Target, a VbhA antitoxin domain-containing protein from Sphingomonadales: MLDDWELWAAAQQVIKQHGAKAPTHVAQRIGELAAAGDLDGVQTWREIAERIDQLMDYRTGRPLSRQ

Starting design, an 83-residue minibinder: SEEEEEARKEHLKRLRKLIDEYLKIAEDLEKKYKKAGKFPKELKKKIKKMKRDLRKAKKDENLTVDEIMDAAEPVFDYGLENQ

This is the structural model for those sequences.
């Protein structure tokens, strides 16, 4: 399990690498981990995806969505 | 409009809360490396700059999330590269 530092750092890195496609990239990563049965990896990447969504929502100026 | 101004204030409040979270991360990293007895000079400088930039950003009435992300990037990149 990553701590907050590692989760936010990963979220920023994915956004830096993939731009607007960051949520799609993470969804694909989660799907691969789920197919492999790596449930800890799925949970970790869901936490990263949540932070990606927050940062990208802030860019649009819209209220934060947790869902 | 009044609704737009309230949304802007709420957005700014959320960004400032993210700054507080990033400042806590910076402070926790300093504490971690001081306890380890091995605090690279390069990392120490990056963390000090991150904290300065975040505190300045907190006073910016035109704050953007990119300003926050840019402030943290050198520290976050260091951590990803050295793990």
């Amino acid at each position: 399990m990553l701590d907050d530092w590692e989760l936010w750092a990963a979220a920023q890195q994915v956004i830096k690498q993939h731009g607007a496609k960051a949520p799609t990239h993470v969804a694909q990563r989660i799907g691969e981990l789920a197919a492999a049965g790596d449930l800890d990896g799925v949970q970790t990447w869901r936490e990263i995806a949540e932070r990606i969504d927050q940062l990208m929502d802030y860019r649009t100026g819209r209220p934060l969505s947790r869902q | 409009s009044e609704e737009e101004e309230e949304a802007r204030k709420e957005h700014l409040k959320r960004l400032r809360k993210l700054i507080d979270e990033y400042l806590k991360i910076a402070e926790d990293l300093e504490k971690k490396y001081k306890k380890a007895g091995k605090f690279p000079k390069e990392l120490k400088k990056k963390i000090k700059k991150m904290k300065r930039d975040l505190r300045k950003a907190k006073k910016d009435e035109n704050l953007t999330v990119d300003e926050i992300m840019d402030a943290a990037e050198p520290v976050f990149d260091y951590g990803l590269e050295n793990q």

The site is mostly helical. One stretch of the target presents the aromatic W5 and W8, the aliphatic A9 and I15, the polar Q12 and Q13, and the charged D4 and K16. A second runs from L55 through Y58 and R59 into a loop. The binder meets this surface with helices 1 and 3. Every structure and binding effect described here is predicted by computation, not measured. Each variant is compared with the reference, the best design up to that point, which at first is the starting design.

Our calculations indicate that E21I is roughly neutral toward complex formation. In binder helix 1, E21 lies against the target's W8 and hydrogen bonds to it, but also sits near the like charge of target D4. Isoleucine keeps the packing while removing both the repulsion and the hydrogen bond, effects that may cancel. The change is not kept.

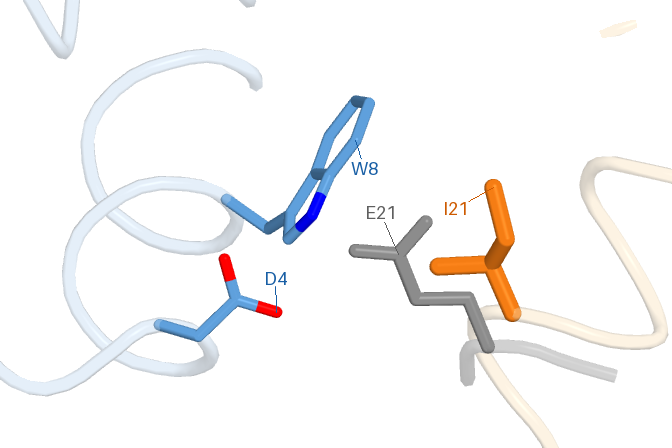
E21I beside target D4 and W8, with the old side chain in gray, the new one in orange and target residues in blue. The close-ups each come from a single predicted structure, whose polar contacts are dashed; some don't hold up in repeat predictions, and the text doesn't count them.

After I25L, the modelled complex stays about as stable as before. I25, in helix 1, rests against the target's D4, W5 and W8. Leucine retains D4 and W5 but leaves W8, and binder Y22 packs less against target Q12. Meanwhile, binder L43 and V75 reach target W5, which plausibly compensates. The reference keeps I25.

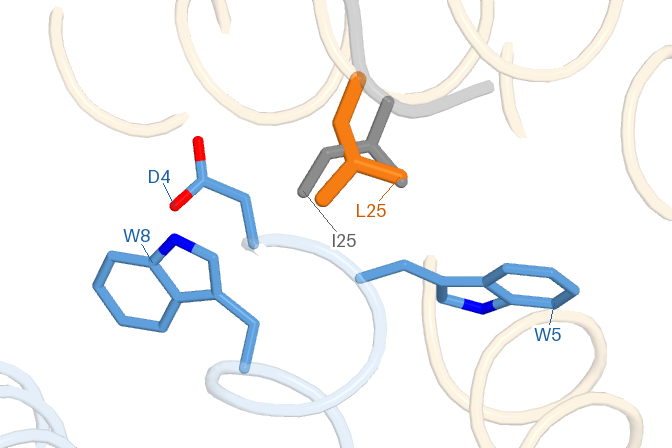
I25L with target D4, W5 and W8.

The F76G variant's affinity is estimated to be far lower than that of the reference. From helix 3, the F76 ring nestles among the target's W5, W8, A9 and Q12, whereas glycine only grazes A9. Binder E21 also loses its hydrogen bond to target W8, and binder D77 its salt bridge to target K16. Emptying this space is the likely cause, perhaps compounded by glycine's poor helix propensity.

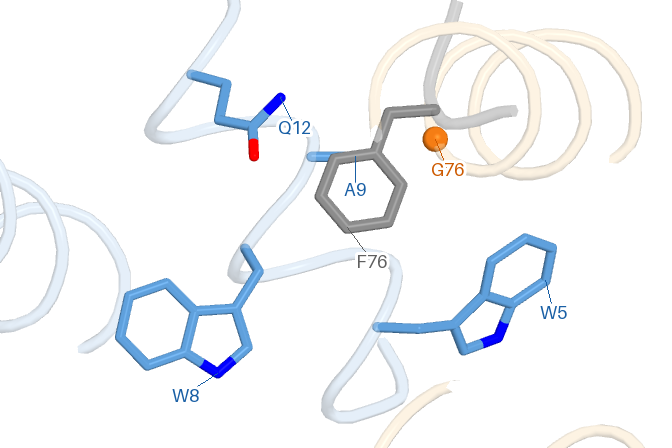
F76G with target W5, W8, A9 and Q12.

When E73F is applied, predicted binding persists almost unchanged. E73, in helix 3, forms a salt bridge with the target's K16, and phenylalanine lies against that lysine instead. The bridge from binder D77 disappears too, as do the contacts of binder M69 with target I15 and binder L80 with target Q13. Packing along the lysine's hydrocarbon stem may offset these losses, but with no clear gain, E73 stays.

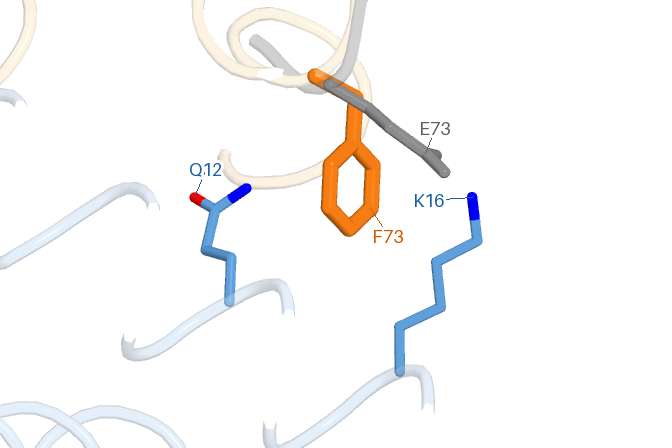
E73F with target Q12 and K16.

With F76D, the binder is predicted to bind much less tightly. The calculation finds no reliable arrangement of the complex, so there are no new contacts to inspect. A short, charged side chain is presumably a poor substitute for a ring among the target's W5, W8, A9 and Q12, where it would have to shed water without meeting an opposite charge.

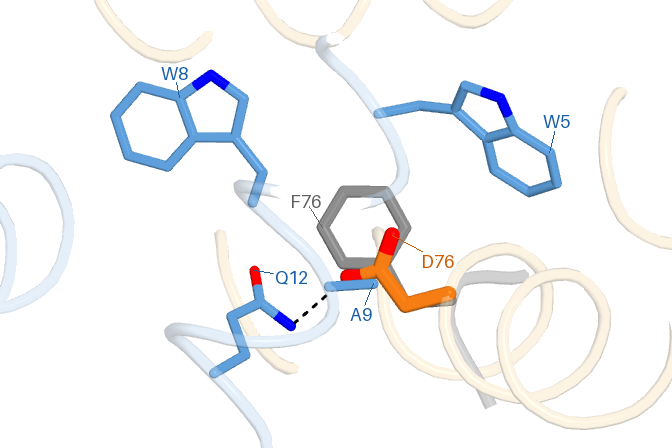
F76D with target W5, W8, A9 and Q12.

Our calculations indicate that Y22N strongly disfavors complex formation. Y22 extends from helix 1 to lie against the target's W8 and Q12 and hydrogen bond to Q12. Asparagine makes no lasting contact with the target, and the binder also loses other interactions, including that of its F76 with target W5. Although polar, asparagine is probably too short to replace either the ring or its hydroxyl.

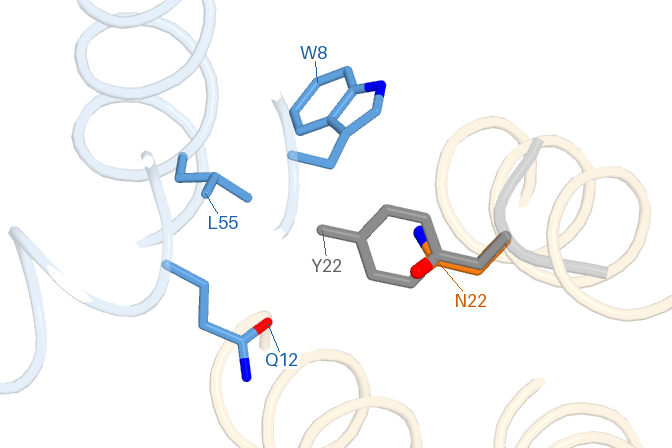
Y22N with target W8, Q12 and L55.

After Q83F, the complex is expected to hold about as well as before. Q83, the binder's last residue, sits in a loop and only brushes the target's W5 and E6. Phenylalanine settles against W5, but the rest of the interface is unaltered and the added contact brings no clear benefit. The starting design remains the reference.

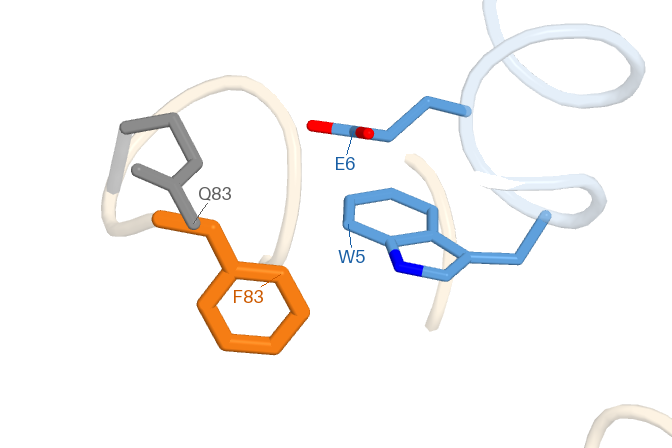
Q83F with target W5 and E6.

The I47L variant's affinity is estimated to be higher than that of the reference. Position 47 lies in binder helix 2, and neither side chain makes sustained contact with the target. The visible gain is a hydrogen bond elsewhere, from binder Q83 to target E6. Leucine may improve the binder's own helix or internal packing, but the contacts do not establish a cause. I47L is carried forward as the new reference.

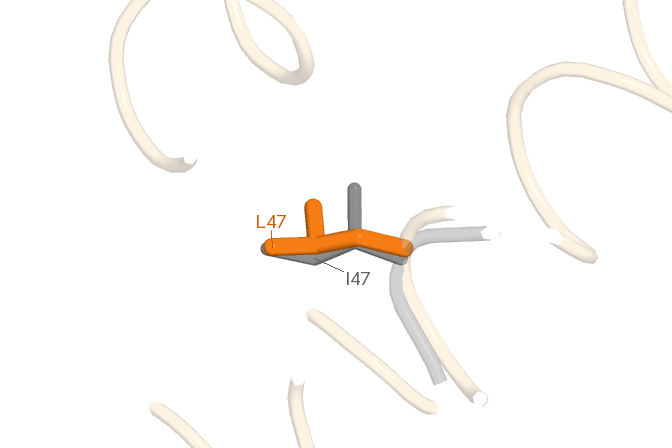
I47L, with no target residue near enough to be drawn.

When H11N is applied, computed binding weakens. In the reference, H11 of helix 1 leans on the target's Y58. Asparagine touches target G61 instead, and the hydrogen bond from binder Q83 to target E6 is lost. A small amide probably covers the tyrosine less well than a histidine ring does, so H11 stays.

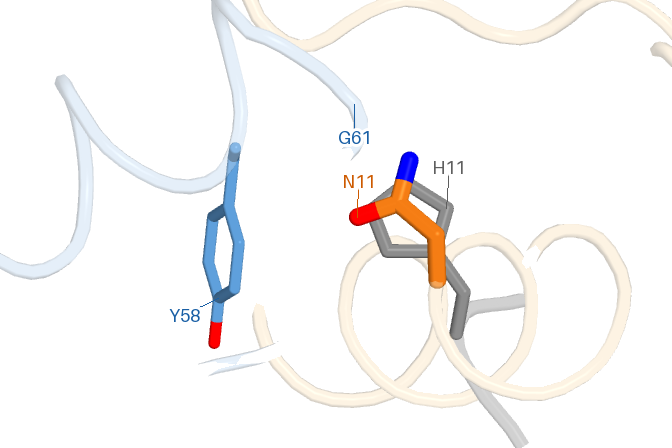
H11N with target Y58 and G61.

With A72V, the binder is predicted to bind less tightly. Both alanine and valine at this helix 3 position only skim the target's Q12, but their surroundings differ. With valine, binder Y22 loses its hydrogen bond to Q12, binder F76 no longer rests on Q12, and binder M69 leaves target I15. The branched side chain seems to crowd the residues that do engage the target.

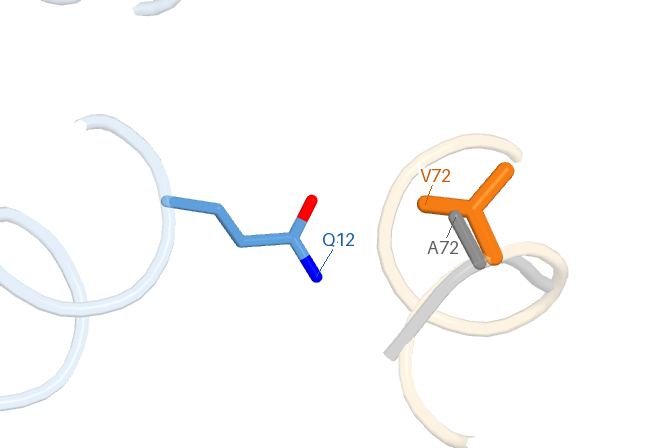
A72V with target Q12.

Our calculations indicate that Y22W disfavors complex formation. Tryptophan preserves contact with the target's W8 and reaches its L55, but gives up tyrosine's packing and hydrogen bond at target Q12. Binder F76 also loses hold of Q12. The extra hydrophobic contact apparently repays only part of what is lost around that glutamine.

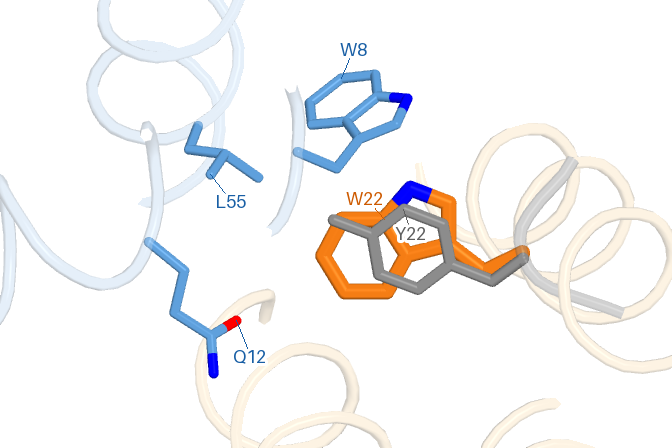
Y22W with target W8, Q12 and L55.

Owing to L18Y, the modelled complex weakens greatly. L18, in helix 1, spans the target's W8 and Y58, linking the two stretches of the site. Tyrosine keeps both and adds target L55, and binder D70 gains a salt bridge to target K16. However, binder M69 and L80 come away from target I15 and Q13, respectively. The larger residue may disturb the seating of helix 3, at a cost the new contacts cannot cover.

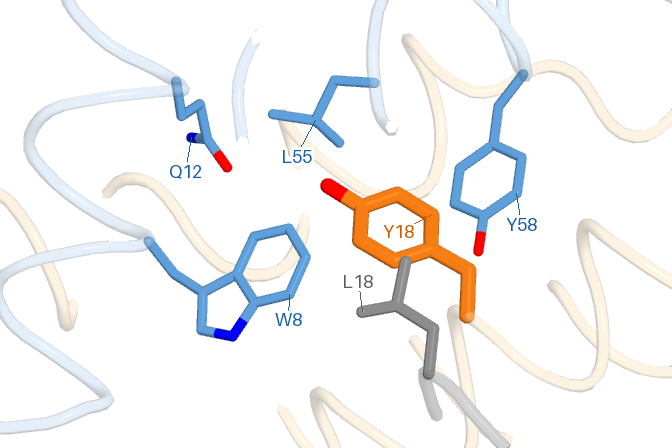
L18Y with target W8, Q12, L55 and Y58.

The A72W variant's affinity is estimated to be far below that of the reference. Alanine sits at the edge of the target's Q12, while the tryptophan variant cannot be placed on the target with any certainty. Taken with the milder setback from valine, this suggests that binder position 72 has little spare room and that the penalty grows with bulk.

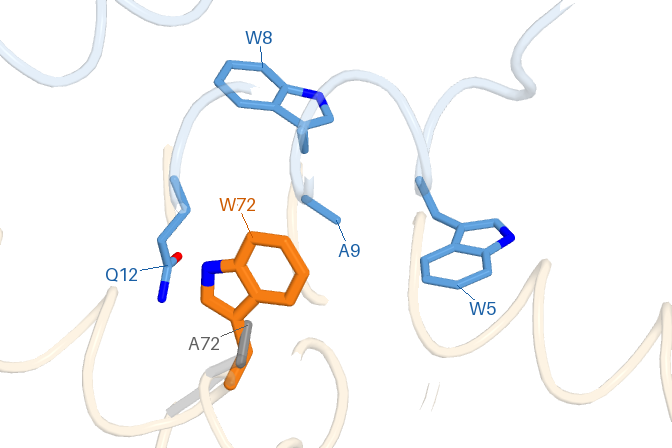
A72W with target W5, W8, A9 and Q12.

When M69F is applied, binding is expected to weaken sharply. In the reference, M69 of helix 3 fits against the target's Q12, I15 and L55, with a backbone hydrogen bond to Q12. Phenylalanine retains all of these, and the differences appear in helix 1. Binder H11 and L15 lose target Y58, binder L18 loses target W8, and binder L18 and Y22 now touch target L55. A rigid ring in place of flexible methionine probably shifts how the neighboring helix lies on the site.

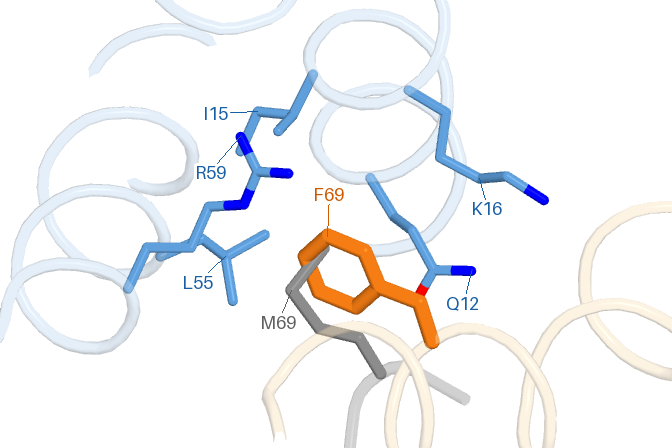
M69F with target Q12, I15, K16, L55 and R59.

With Y22F, the binder is predicted to bind far less tightly. Removing the hydroxyl leaves the ring on the target's W8 but ends both packing and hydrogen bonding with target Q12. Binder M69 also loses its backbone hydrogen bond to Q12 and its contact with target I15, and binder F76 leaves Q12. The hydroxyl thus appears to organize the interface around this glutamine. Tryptophan lacks that bond too, and may suffer less because it reaches target L55.

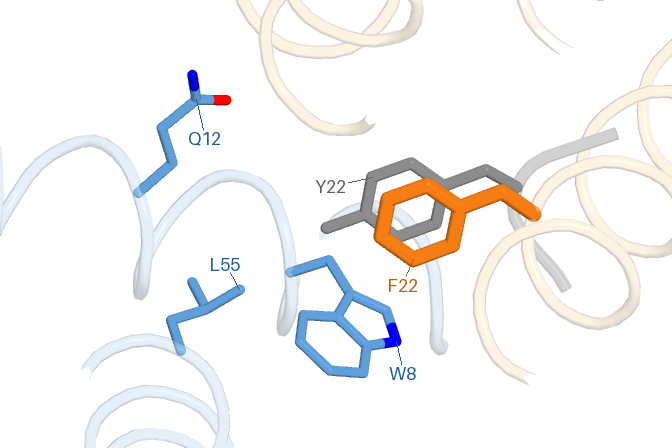
Y22F with target W8, Q12 and L55.

Our calculations indicate that I25P disfavors complex formation. In the current reference, I25 touches the target's W5 and W8, while proline touches its D4 and W5. Leucine has those same partners without a penalty, so leaving W8 is unlikely to be the whole explanation. More probably, proline distorts helix 1, as it lacks the backbone NH that helical hydrogen bonding needs. Binder M69 and L80 also lose target I15 and Q13, respectively.

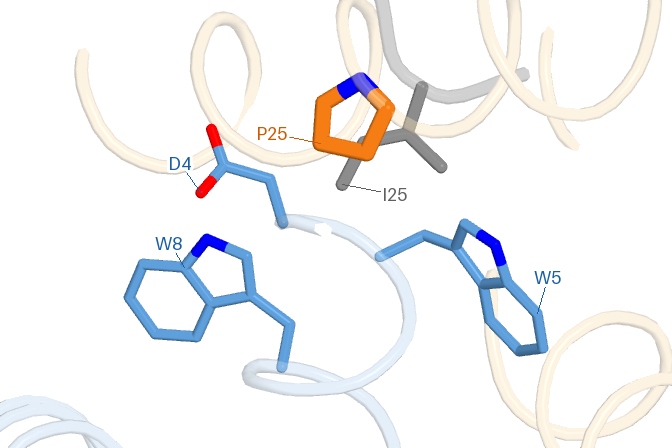
I25P with target D4, W5 and W8.

Owing to Q83L, the modelled complex strengthens. In the reference, the terminal Q83 lies against the target's W5 and hydrogen bonds to its E6. Leucine gives up that bond but keeps W5, whose ring may suit a nonpolar partner better. At the other end of the interface, binder E4 and R8 reach target L64 and P63, and binder H11 hydrogen bonds to the backbone of target G61. Phenylalanine also touches W5 yet gives no clear gain, albeit without I47L, so these distant contacts may matter as well. Q83L joins I47L in the reference.

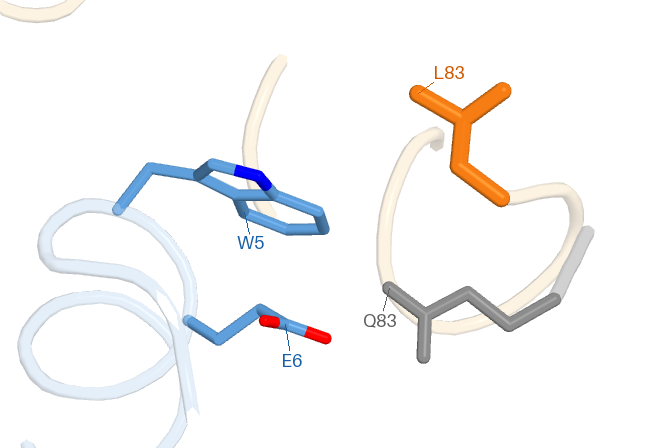
Q83L with target W5 and E6.

The L80A variant's affinity is estimated to be much lower than that of the reference. Near the end of helix 3, L80 covers the target's A9 and Q13, while alanine maintains no contact with the target. The newly gained interactions of binder E4, R8 and H11 with the target's loop vanish as well. Leucine's reach likely helps to seat the whole binder, and L80 is retained.

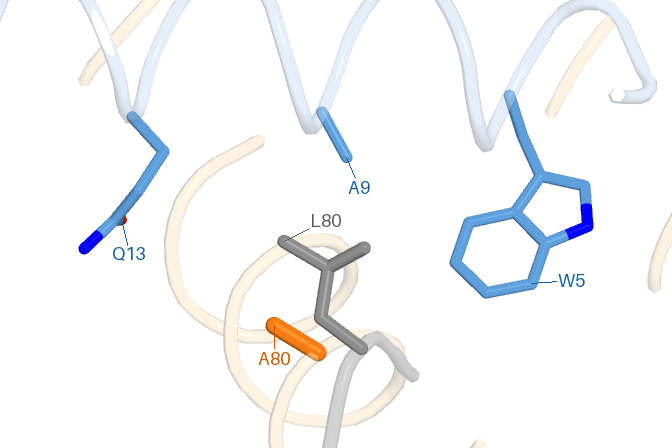
L80A with target W5, A9 and Q13.

The best design overall is I47L+Q83L, which is predicted to bind far better than the starting design and has a confidently modelled interface.

Final design: SEEEEEARKEHLKRLRKLIDEYLKIAEDLEKKYKKAGKFPKELKKKLKKMKRDLRKAKKDENLTVDEIMDAAEPVFDYGLENL

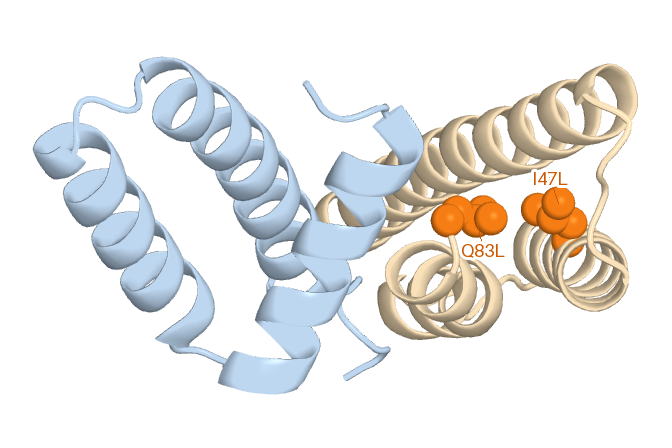
The whole final complex, with the target in pale blue, the binder in pale orange and the side chains changed by I47L+Q83L as orange spheres.

The predictions favor a binder that fits closely around the target's W5, W8 and Q12 while also covering its Y58. On the binder, this means an aromatic ring at F76, a ring with a hydrogen-bonding hydroxyl at Y22, and an aliphatic side chain with the reach of L80. They also favor histidine over asparagine at 11, moderate nonaromatic bulk at L18 and M69, and a small residue at A72. Both gains come from leucines outside this center, at 47 away from the interface and at 83 on its rim. Binder positions 21, 25 and 73 each tolerate a hydrophobic replacement without clear benefit. The changes to avoid are trimming 76 or 80, placing an acid at 76, replacing the tyrosine at 22, putting proline at 25, and enlarging 18, 69 or 72, even where the larger residue adds contacts.